Shaping a nanobody against an HNH domain-containing protein

A surface that mixes oily side chains with charged ones poses a problem for any binder: covering the first kind releases water favorably, while burying the second without a partner is costly. The target here, an HNH domain-containing protein from Clostridiaceae, presented such a surface across its helices and loops. All structures and binding effects below were computed rather than measured, and may be mistaken.

The target sequence, possibly one domain of the protein: MTQCIVCGKAGDKHHVIHKAEGGLDTPLNIIYLCPEHHRGPLGPHRNEEVDQGYKKEMQQRLEQLFSKKYYSALEIRGLSQLSHSMMKKFIKSTHRYKEGYQREDIIFFLMGGNCYRYEEPLMLQLAEQF

The starting nanobody: QVKLEESGGGLVQAGGSLRLSCAASERPFPFDRYAWFRQAPGAEREFVAVIPVAFGITYYADSVKGRFTISRDNAKVTVYLQMNNLKREDTAVYFCAVAQGPNGGLLSPADVYWGQGTQVTVSS

Co-folded model of the target and the binder:
């Protein structure tokens, strides 16, 4: 978990959705990057395509995690690992349907109020890129 | 432009094992995919396995599932193909490939770079 996801060297925390962009301090918004892959010319702070890539990948990973249309608050806390205070914020700010909280609203909240559409499914990128 | 160099090919008896290596000349981007392909004489190039750098899953052709393992050394710019329980039909030139998105972004569109290949020959 503390190893750089690109090269395996020791890494430090990177918030995929930056705090200034509304990013939450949750495990789902954290990846680990070594100094070079974090702050070097190919890192998310200096390379916009890489930054947008991490954000789009995060969006897709959340869409895979929340595969049902509706969730209860208990289910959301278990899947998201949101803190008690952050769950209270979610509940106060989010419309509850009779079936529960809607998938799209949950993901939008976890993305810090952002949406990064993923044009190609991750599996297709693996299979069709060659 | 990234360059790929395969090694580890050779002659091996059926039922044996072999490990191929692919050294890349440049550090990968997070969204890159590395793959092994193979081409037998008179056949089209055939997908074998793919491994993503940071995100996604490994995937194998049905013909090699359970026998071959693709892996990557996170600290080195090297991709491996461990081939176990080799069969005569595995005889081919094995190519390493990498798919890269523009400027390190997502793979749409992707540029694909190929190595020169390494010969694997499985004898009876």
């Amino acid at each position: 978990m503390t190893q750089c996801i690109v090269c395996g060297k020791a890494g430090d925390k990177h918030h995929v959705i930056h705090k200034a962009e509304g990013g939450l301090d949750t495990p789902l918004n954290i990846i680990y990057l070594c100094p070079e892959h974090h702050r070097g010319p190919l890192g998310p702070h200096r390379n916009e395509e890489v930054d947008q890539g991490y954000k789009k990948e995060m969006q897709q990973r959340l869409e895979q995690l929340f595969s049902k249309k509706y969730y209860s608050a208990l289910e959301i806390r278990g899947l998201s690992q949101l803190s008690h205070s952050m769950m209270k914020k979610f509940i106060k700010s989010t419309h509850r349907y009779k079936e529960g909280y809607q998938r799209e609203d949950i993901i939008f909240f976890l993305m810090g109020g952002n949406c990064y559409r993923y044009e190609e499914p991750l599996m297709l990128q693996l299979a069709e890129q060659f | 432009q990234v360059k790929l160099e395969e090694s580890g090919g050779g002659l091996v008896q059926a039922g044996g094992s072999l490990r191929l290596s692919c050294a890349a000349s440049e550090r990968p981007f997070p969204f890159d995919r590395y793959a092994w392909f193979r081409q037998a004489p008179g056949a089209e190039r055939e997908f074998v396995a793919v491994i993503p750098v940071a995100f996604g899953i490994t995937y194998y052709a049905d013909s090699v599932k359970g026998r071959f393992t693709i892996s990557r050394d996170n600290a080195k710019v090297t991709v491996y193909l461990q081939m176990n329980n080799l069969k005569r039909e595995d005889t081919a030139v094995y190519f390493c490939a990498v798919a890269q998105g523009p400027n390190g972004g997502l793979l749409s569109p992707a540029d694909v770079y190929w190595g020169q290949g390494t010969q694997v020959t499985v004898s009876s």

Numbering runs sequentially along each chain, not by an antibody scheme, and CDR1 to CDR3 are the nanobody's binding loops. Each variant was made from the baseline, the best design up to that point, and every change was in the binder.

The first variant changed Phe31 to Tyr in CDR1 and Phe55 to Trp in CDR2. Phe31 had rested on target Val50, Gly53, Tyr54 and Glu57, and Phe55 on target Tyr54, Glu57 and Arg61. The predicted grip was looser than before. No reliable bound arrangement emerged, so crowding by the larger rings was only a possibility.

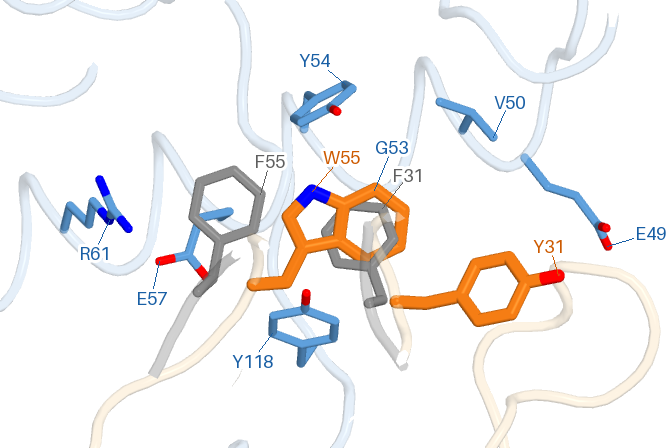
Phe31 to Tyr and Phe55 to Trp, with old side chains gray, new ones orange, and target residues including Val50, Tyr54 and Arg61 blue. Each close-up shows one of several predicted models, with close polar atoms joined by dashes; the text follows the consensus of the predictions, so the two can differ.

Val53 to Glu altered a CDR2 residue that lay against target Val6. On this prediction, the change would make binding weaker. The binder could not be placed with confidence, perhaps because a carboxylate is a poor partner for valine.

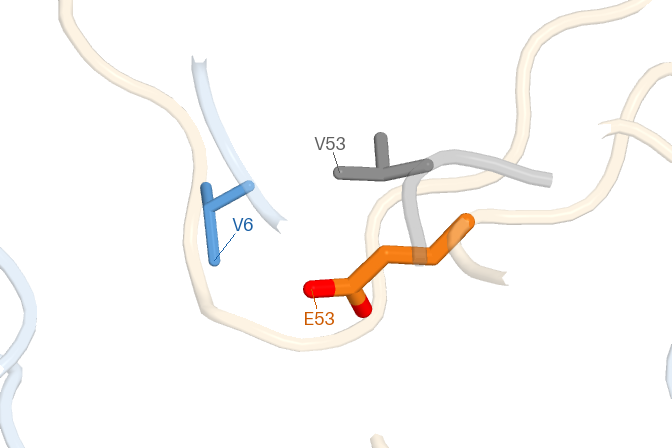
Val53 to Glu, laid onto the earlier pose, beside target Val6.

Phe31 to Lys and Phe55 to Tyr revisited the two rings lying along the target helix around Tyr54. Modelled binding worsened. Again the pose was uncertain. Both changes put polar groups where plain rings had been, and either could have been responsible.

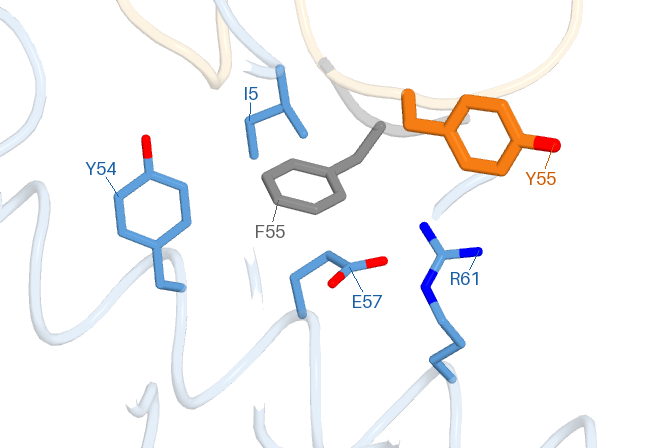
Phe55 to Tyr, laid onto the earlier pose, with target Ile5, Tyr54, Glu57 and Arg61.

Next came Pro52 to Arg in CDR2 and Pro102 to Ile in CDR3. Pro52 had no lasting contact, and Pro102 grazed target Glu49. The predicted grip was far tighter, and this became the baseline. Arg52 formed a salt bridge with target Glu57 and leaned on target Leu126, while Ile102 found no regular partner. Binder Arg33 and Arg72 also gained hydrogen bonds to the target backbone, at Gln125 and Ile5 respectively. Charge pairing was the likeliest explanation, although the two changes were never separated.

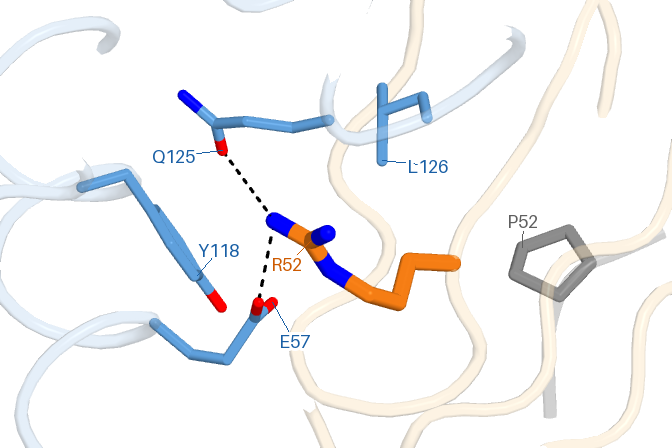
Pro52 to Arg with target Glu57, Tyr118, Gln125 and Leu126.

Pro28 to Ala in CDR1 was paired with Gln100 to Arg in CDR3. Pro28 had brushed target Val6 and His37, and Gln100 touched nothing consistently. Predicted binding was about the same, and neither change was kept. The new residues were as loosely engaged as the old, which probably explained the indifference.

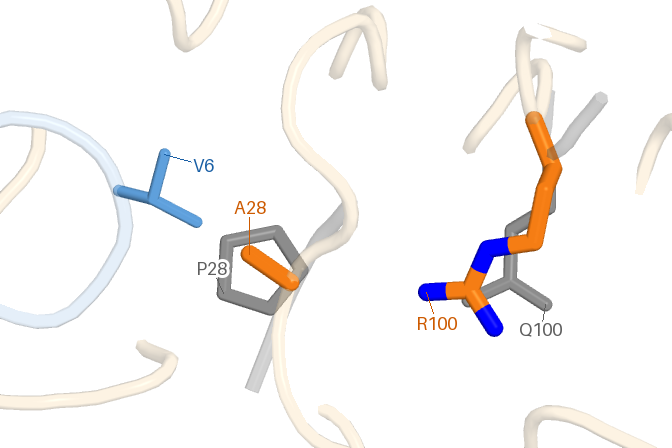
Pro28 to Ala and Gln100 to Arg, with target Val6.

Gly104 to Ala added a methyl group where CDR3 had skimmed target Val50. Computed binding improved, and the change was carried forward. Ala104 made no stable contact, and the links from binder Arg33 to target Gln125 and binder Leu106 to target Tyr118 disappeared. The contacts did not explain the gain, though alanine may have made the loop less flexible.

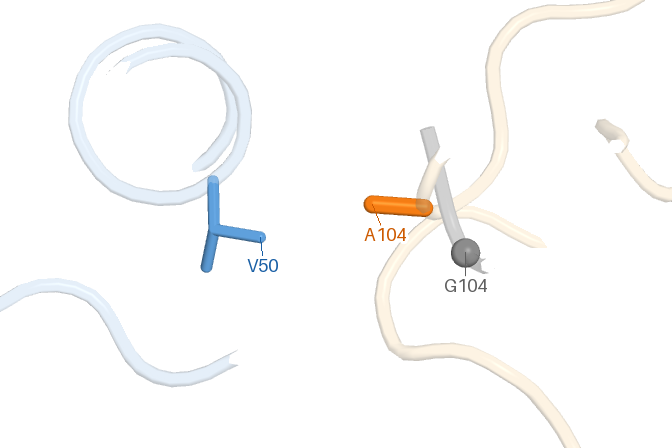
Gly104 to Ala near target Val50.

Ala54 to Tyr enlarged a CDR2 residue seated against target Tyr54 and Glu57. The modelled grip was far looser. The new ring also reached target Ile5, Ile31, Met58 and Arg61, but binder Phe55 lost target Glu57 and Met58, and binder Pro30 lost target Val6. The tyrosine seemed to compete with its neighbor for space, a reminder that a residue can gain contacts at the interface's expense.

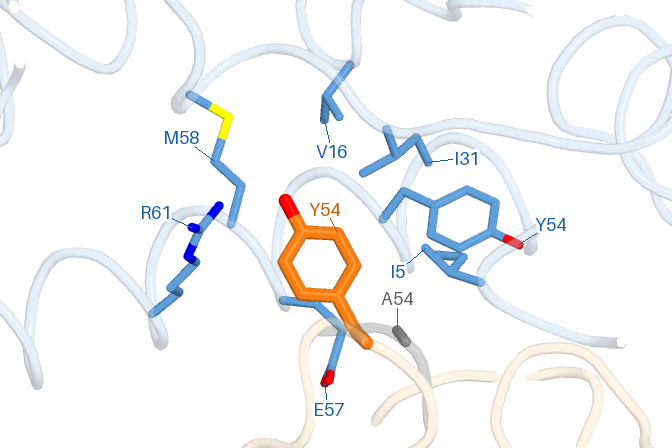
Ala54 to Tyr among target Ile5, Ile31, Tyr54 and Met58.

Arg33 to Asn in CDR1 came with Val98 to Met in CDR3. Both original residues had lightly touched target Phe130, and Arg33 also target Gln125. The pair was predicted to make binding weaker. Asn33 settled against target Leu126 and Phe130, while Met98 remained marginal, so the contacts offered no clear cause.

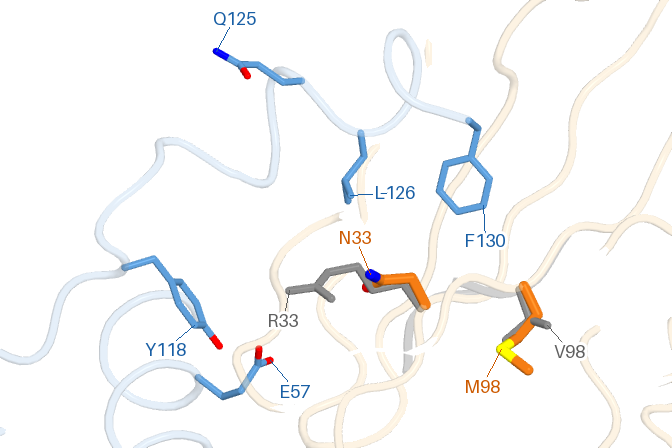
Arg33 to Asn and Val98 to Met, with target Gln125, Leu126 and Phe130.

Another variant changed Asp32 to Ser in CDR1 and Asn103 to Ser in CDR3. Asp32 had no regular target partner, and Asn103 just reached target Glu49. Predicted binding improved, and both serines entered the baseline. Ser103 sat against Glu49, while Ser32 stayed out of steady contact. The shorter side chain may have fitted better, or removing a negative charge may have helped near the target's glutamates.

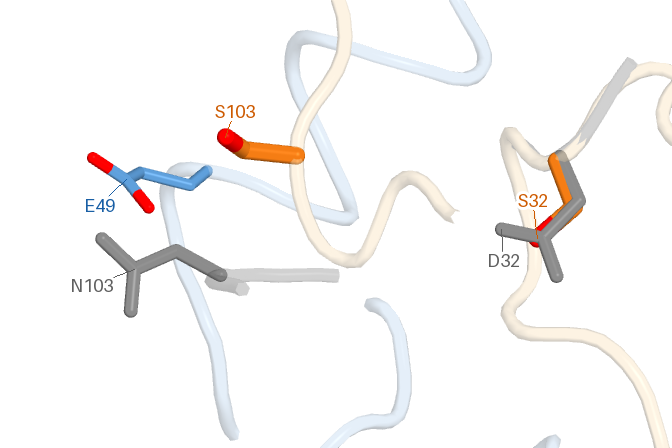
Asn103 to Ser and Asp32 to Ser with target Glu49, the old binder laid onto the new pose.

Ala99 to Ile and Leu106 to Ile both fell in CDR3, where Ala99 had lain against target Phe130 and Leu106 had grazed target Gln129. The computed grip was far looser. The binder shifted, with Ile99 meeting target Leu126 instead and Ile106 brushing target Glu119 and Gln125. Binder Ala35 also lost Phe130, suggesting that bulk at position 99 crowded the space for that ring.

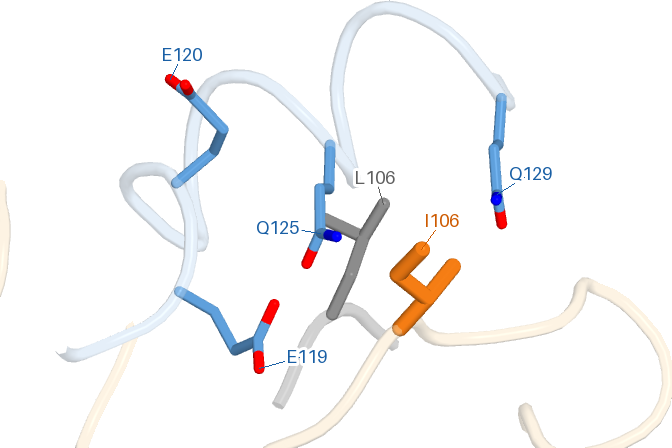
Leu106 to Ile with target Glu119, Glu120, Gln125 and Gln129.

Phe55 to Leu was combined with Gly105 to Asn in CDR3. By now Phe55 nestled among target Ile31, Glu57, Met58 and Arg61, while Gly105 skimmed target Tyr118. On this prediction, binding would be much weaker. Leu55 no longer reached Ile31, Asn105 grazed target Glu49, and binder Ala104 lost the contacts it had acquired with target Gly53 and Tyr118. Loss of the ring and a disturbed CDR3 could both have contributed.

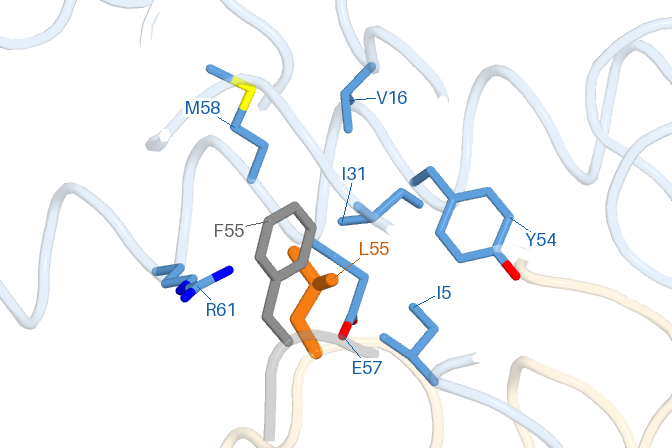
Phe55 to Leu among target Ile31, Glu57, Met58 and Arg61.

Ile57 to Tyr in CDR2 accompanied Val112 to Leu in CDR3. Ile57 had rested on target Gln60 and Arg61, and Val112 on target Phe130. Modelled binding worsened greatly. Binder Tyr57 hydrogen-bonded to target Glu57, but the pose moved, binder Arg52 lost its salt bridge, and Leu112 left Phe130. One or both larger side chains probably did not fit the earlier arrangement.

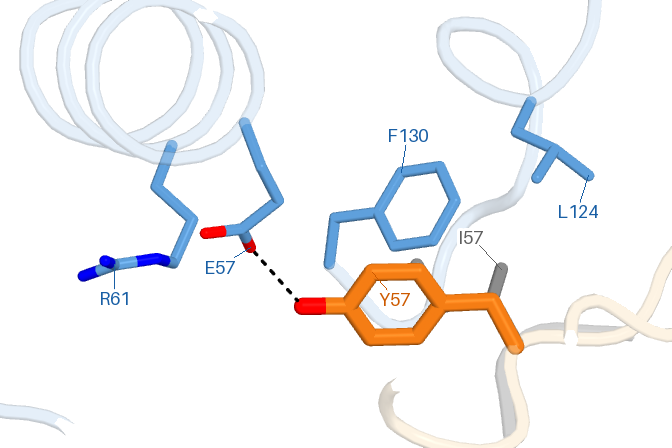
Ile57 to Tyr with target Glu57, Arg61, Leu124 and Phe130, the old binder laid onto the new pose.

Thr58 to Lys changed a CDR2 residue whose backbone hydrogen-bonded to target Gln64. The predicted grip was scarcely tighter or looser, and threonine stayed. Lys58 kept the bond, presumably because it used main-chain atoms that both residues share.

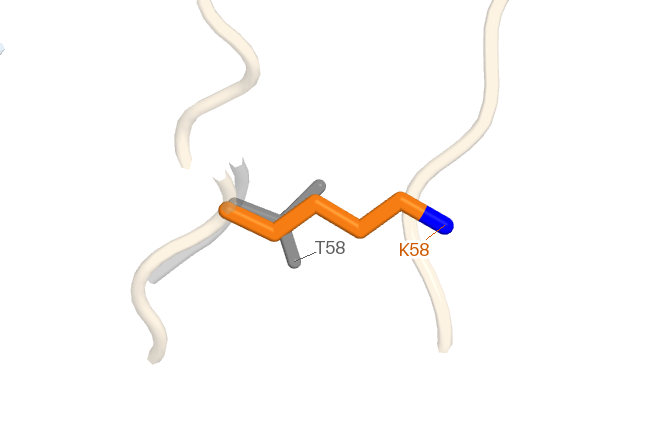
Thr58 to Lys, with no target residue close enough to be drawn.

Phe55 to Trp and Gly105 to Asp returned to the ring beside target Ile31 and Met58 and the glycine near target Tyr118. Together they were expected to make binding far weaker. Trp55 added target Val16 and Tyr54 to its contacts, and Asp105 formed a salt bridge with target Lys56, while binder Ile57 lost target Gln60. These contacts hardly explained the drop, though an oversized ring or the loss of glycine's backbone freedom might have.

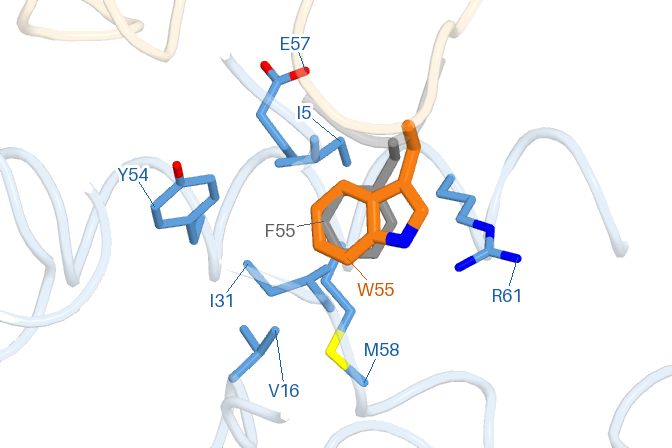
Phe55 to Trp among target Val16, Ile31, Tyr54 and Met58.

Tyr34 to Phe, at a CDR1 position without lasting target contact, was tried with Phe55 to Leu, at the site around target Ile31 and Met58. Computed binding worsened. Phe34 remained unengaged, and Leu55 kept all the ring's partners and added target Tyr54. Leucine may have filled the site less snugly, or the lost hydroxyl may have mattered within the nanobody.

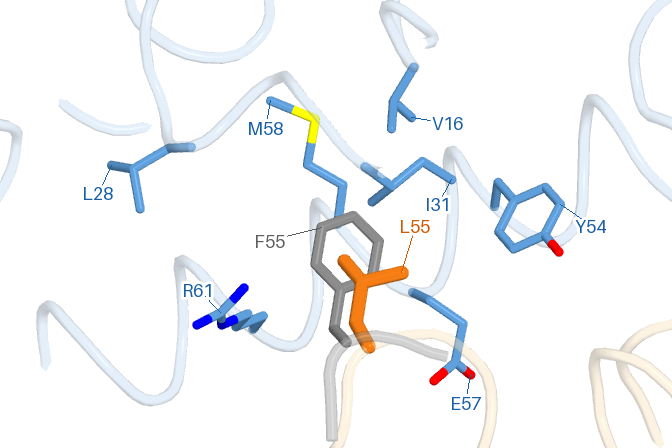
Phe55 to Leu with target Leu28, Ile31, Tyr54 and Met58.

Val98 to Gly and Leu106 to Lys replaced CDR3 residues in glancing contact with target Phe130 and Gln129, respectively. The predicted grip was much looser. Gly98 still grazed Phe130 and Lys106 had no steady partner, but the binder moved and its Phe31 lost target Val50, Gly53 and Tyr54. The original hydrophobic residues may have supported the loop's shape.

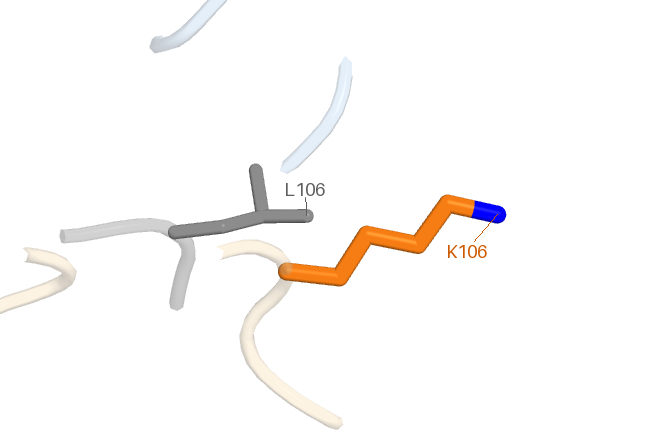
Leu106 to Lys, the old binder laid onto the new pose, with no target residue near enough to draw.

Thr58 to Ile and Ala99 to Val involved the backbone partner of target Gln64 and an alanine against target Phe130. On this prediction, binding would be weaker. Ile58 lost the hydrogen bond, Val99 touched target Gln129 as well as Phe130, and binder Ala104 lost target Gly53. Either the missing bond or extra bulk beside the ring could have been the cost.

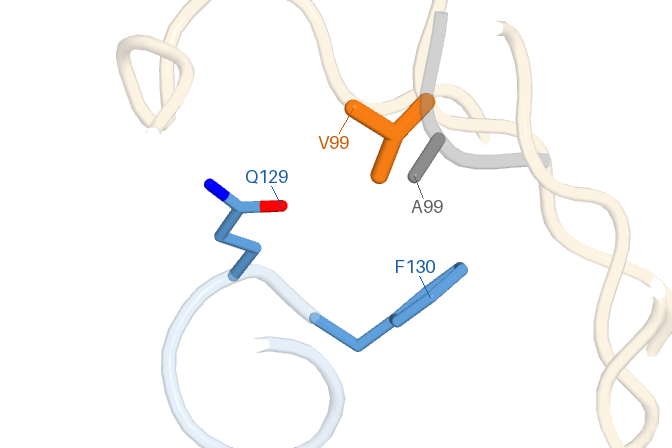
Ala99 to Val with target Gln129 and Phe130.

The best design overall carried Asp32 to Ser, Pro52 to Arg, Pro102 to Ile, Asn103 to Ser and Gly104 to Ala. It was predicted to bind far better than the start, with moderate confidence in the modelled interface.

Its sequence: QVKLEESGGGLVQAGGSLRLSCAASERPFPFSRYAWFRQAPGAEREFVAVIRVAFGITYYADSVKGRFTISRDNAKVTVYLQMNNLKREDTAVYFCAVAQGISAGLLSPADVYWGQGTQVTVSS

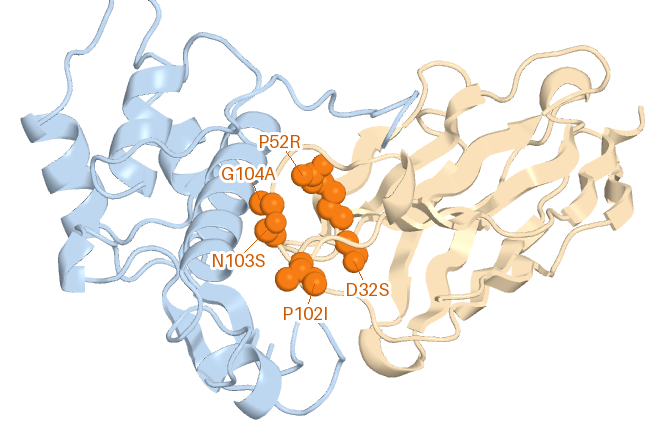
The whole final complex, with the target pale blue, the binder pale orange, and side chains that differ from the start as orange spheres.

Along the target helix from Val50 to Arg61, the predictions favored phenylalanine at binder positions 31 and 55, a small residue at 54, isoleucine at 57, and arginine at 52 to pair with target Glu57. They favored a nonpolar residue at binder position 53 against target Val6, and room for target Phe130 among binder Ala35, Phe37, Ala97, Ala99 and Val112. In CDR3 they leaned toward small residues at 103 to 105 and the original hydrophobic ones at 98 and 106.

The clearest things to avoid, each predicted from a single change, were a negative charge at binder position 53 and a large ring at 54. Paired changes also argued, less directly, against replacing Phe31 or Phe55 and against enlarging the side chains around target Phe130.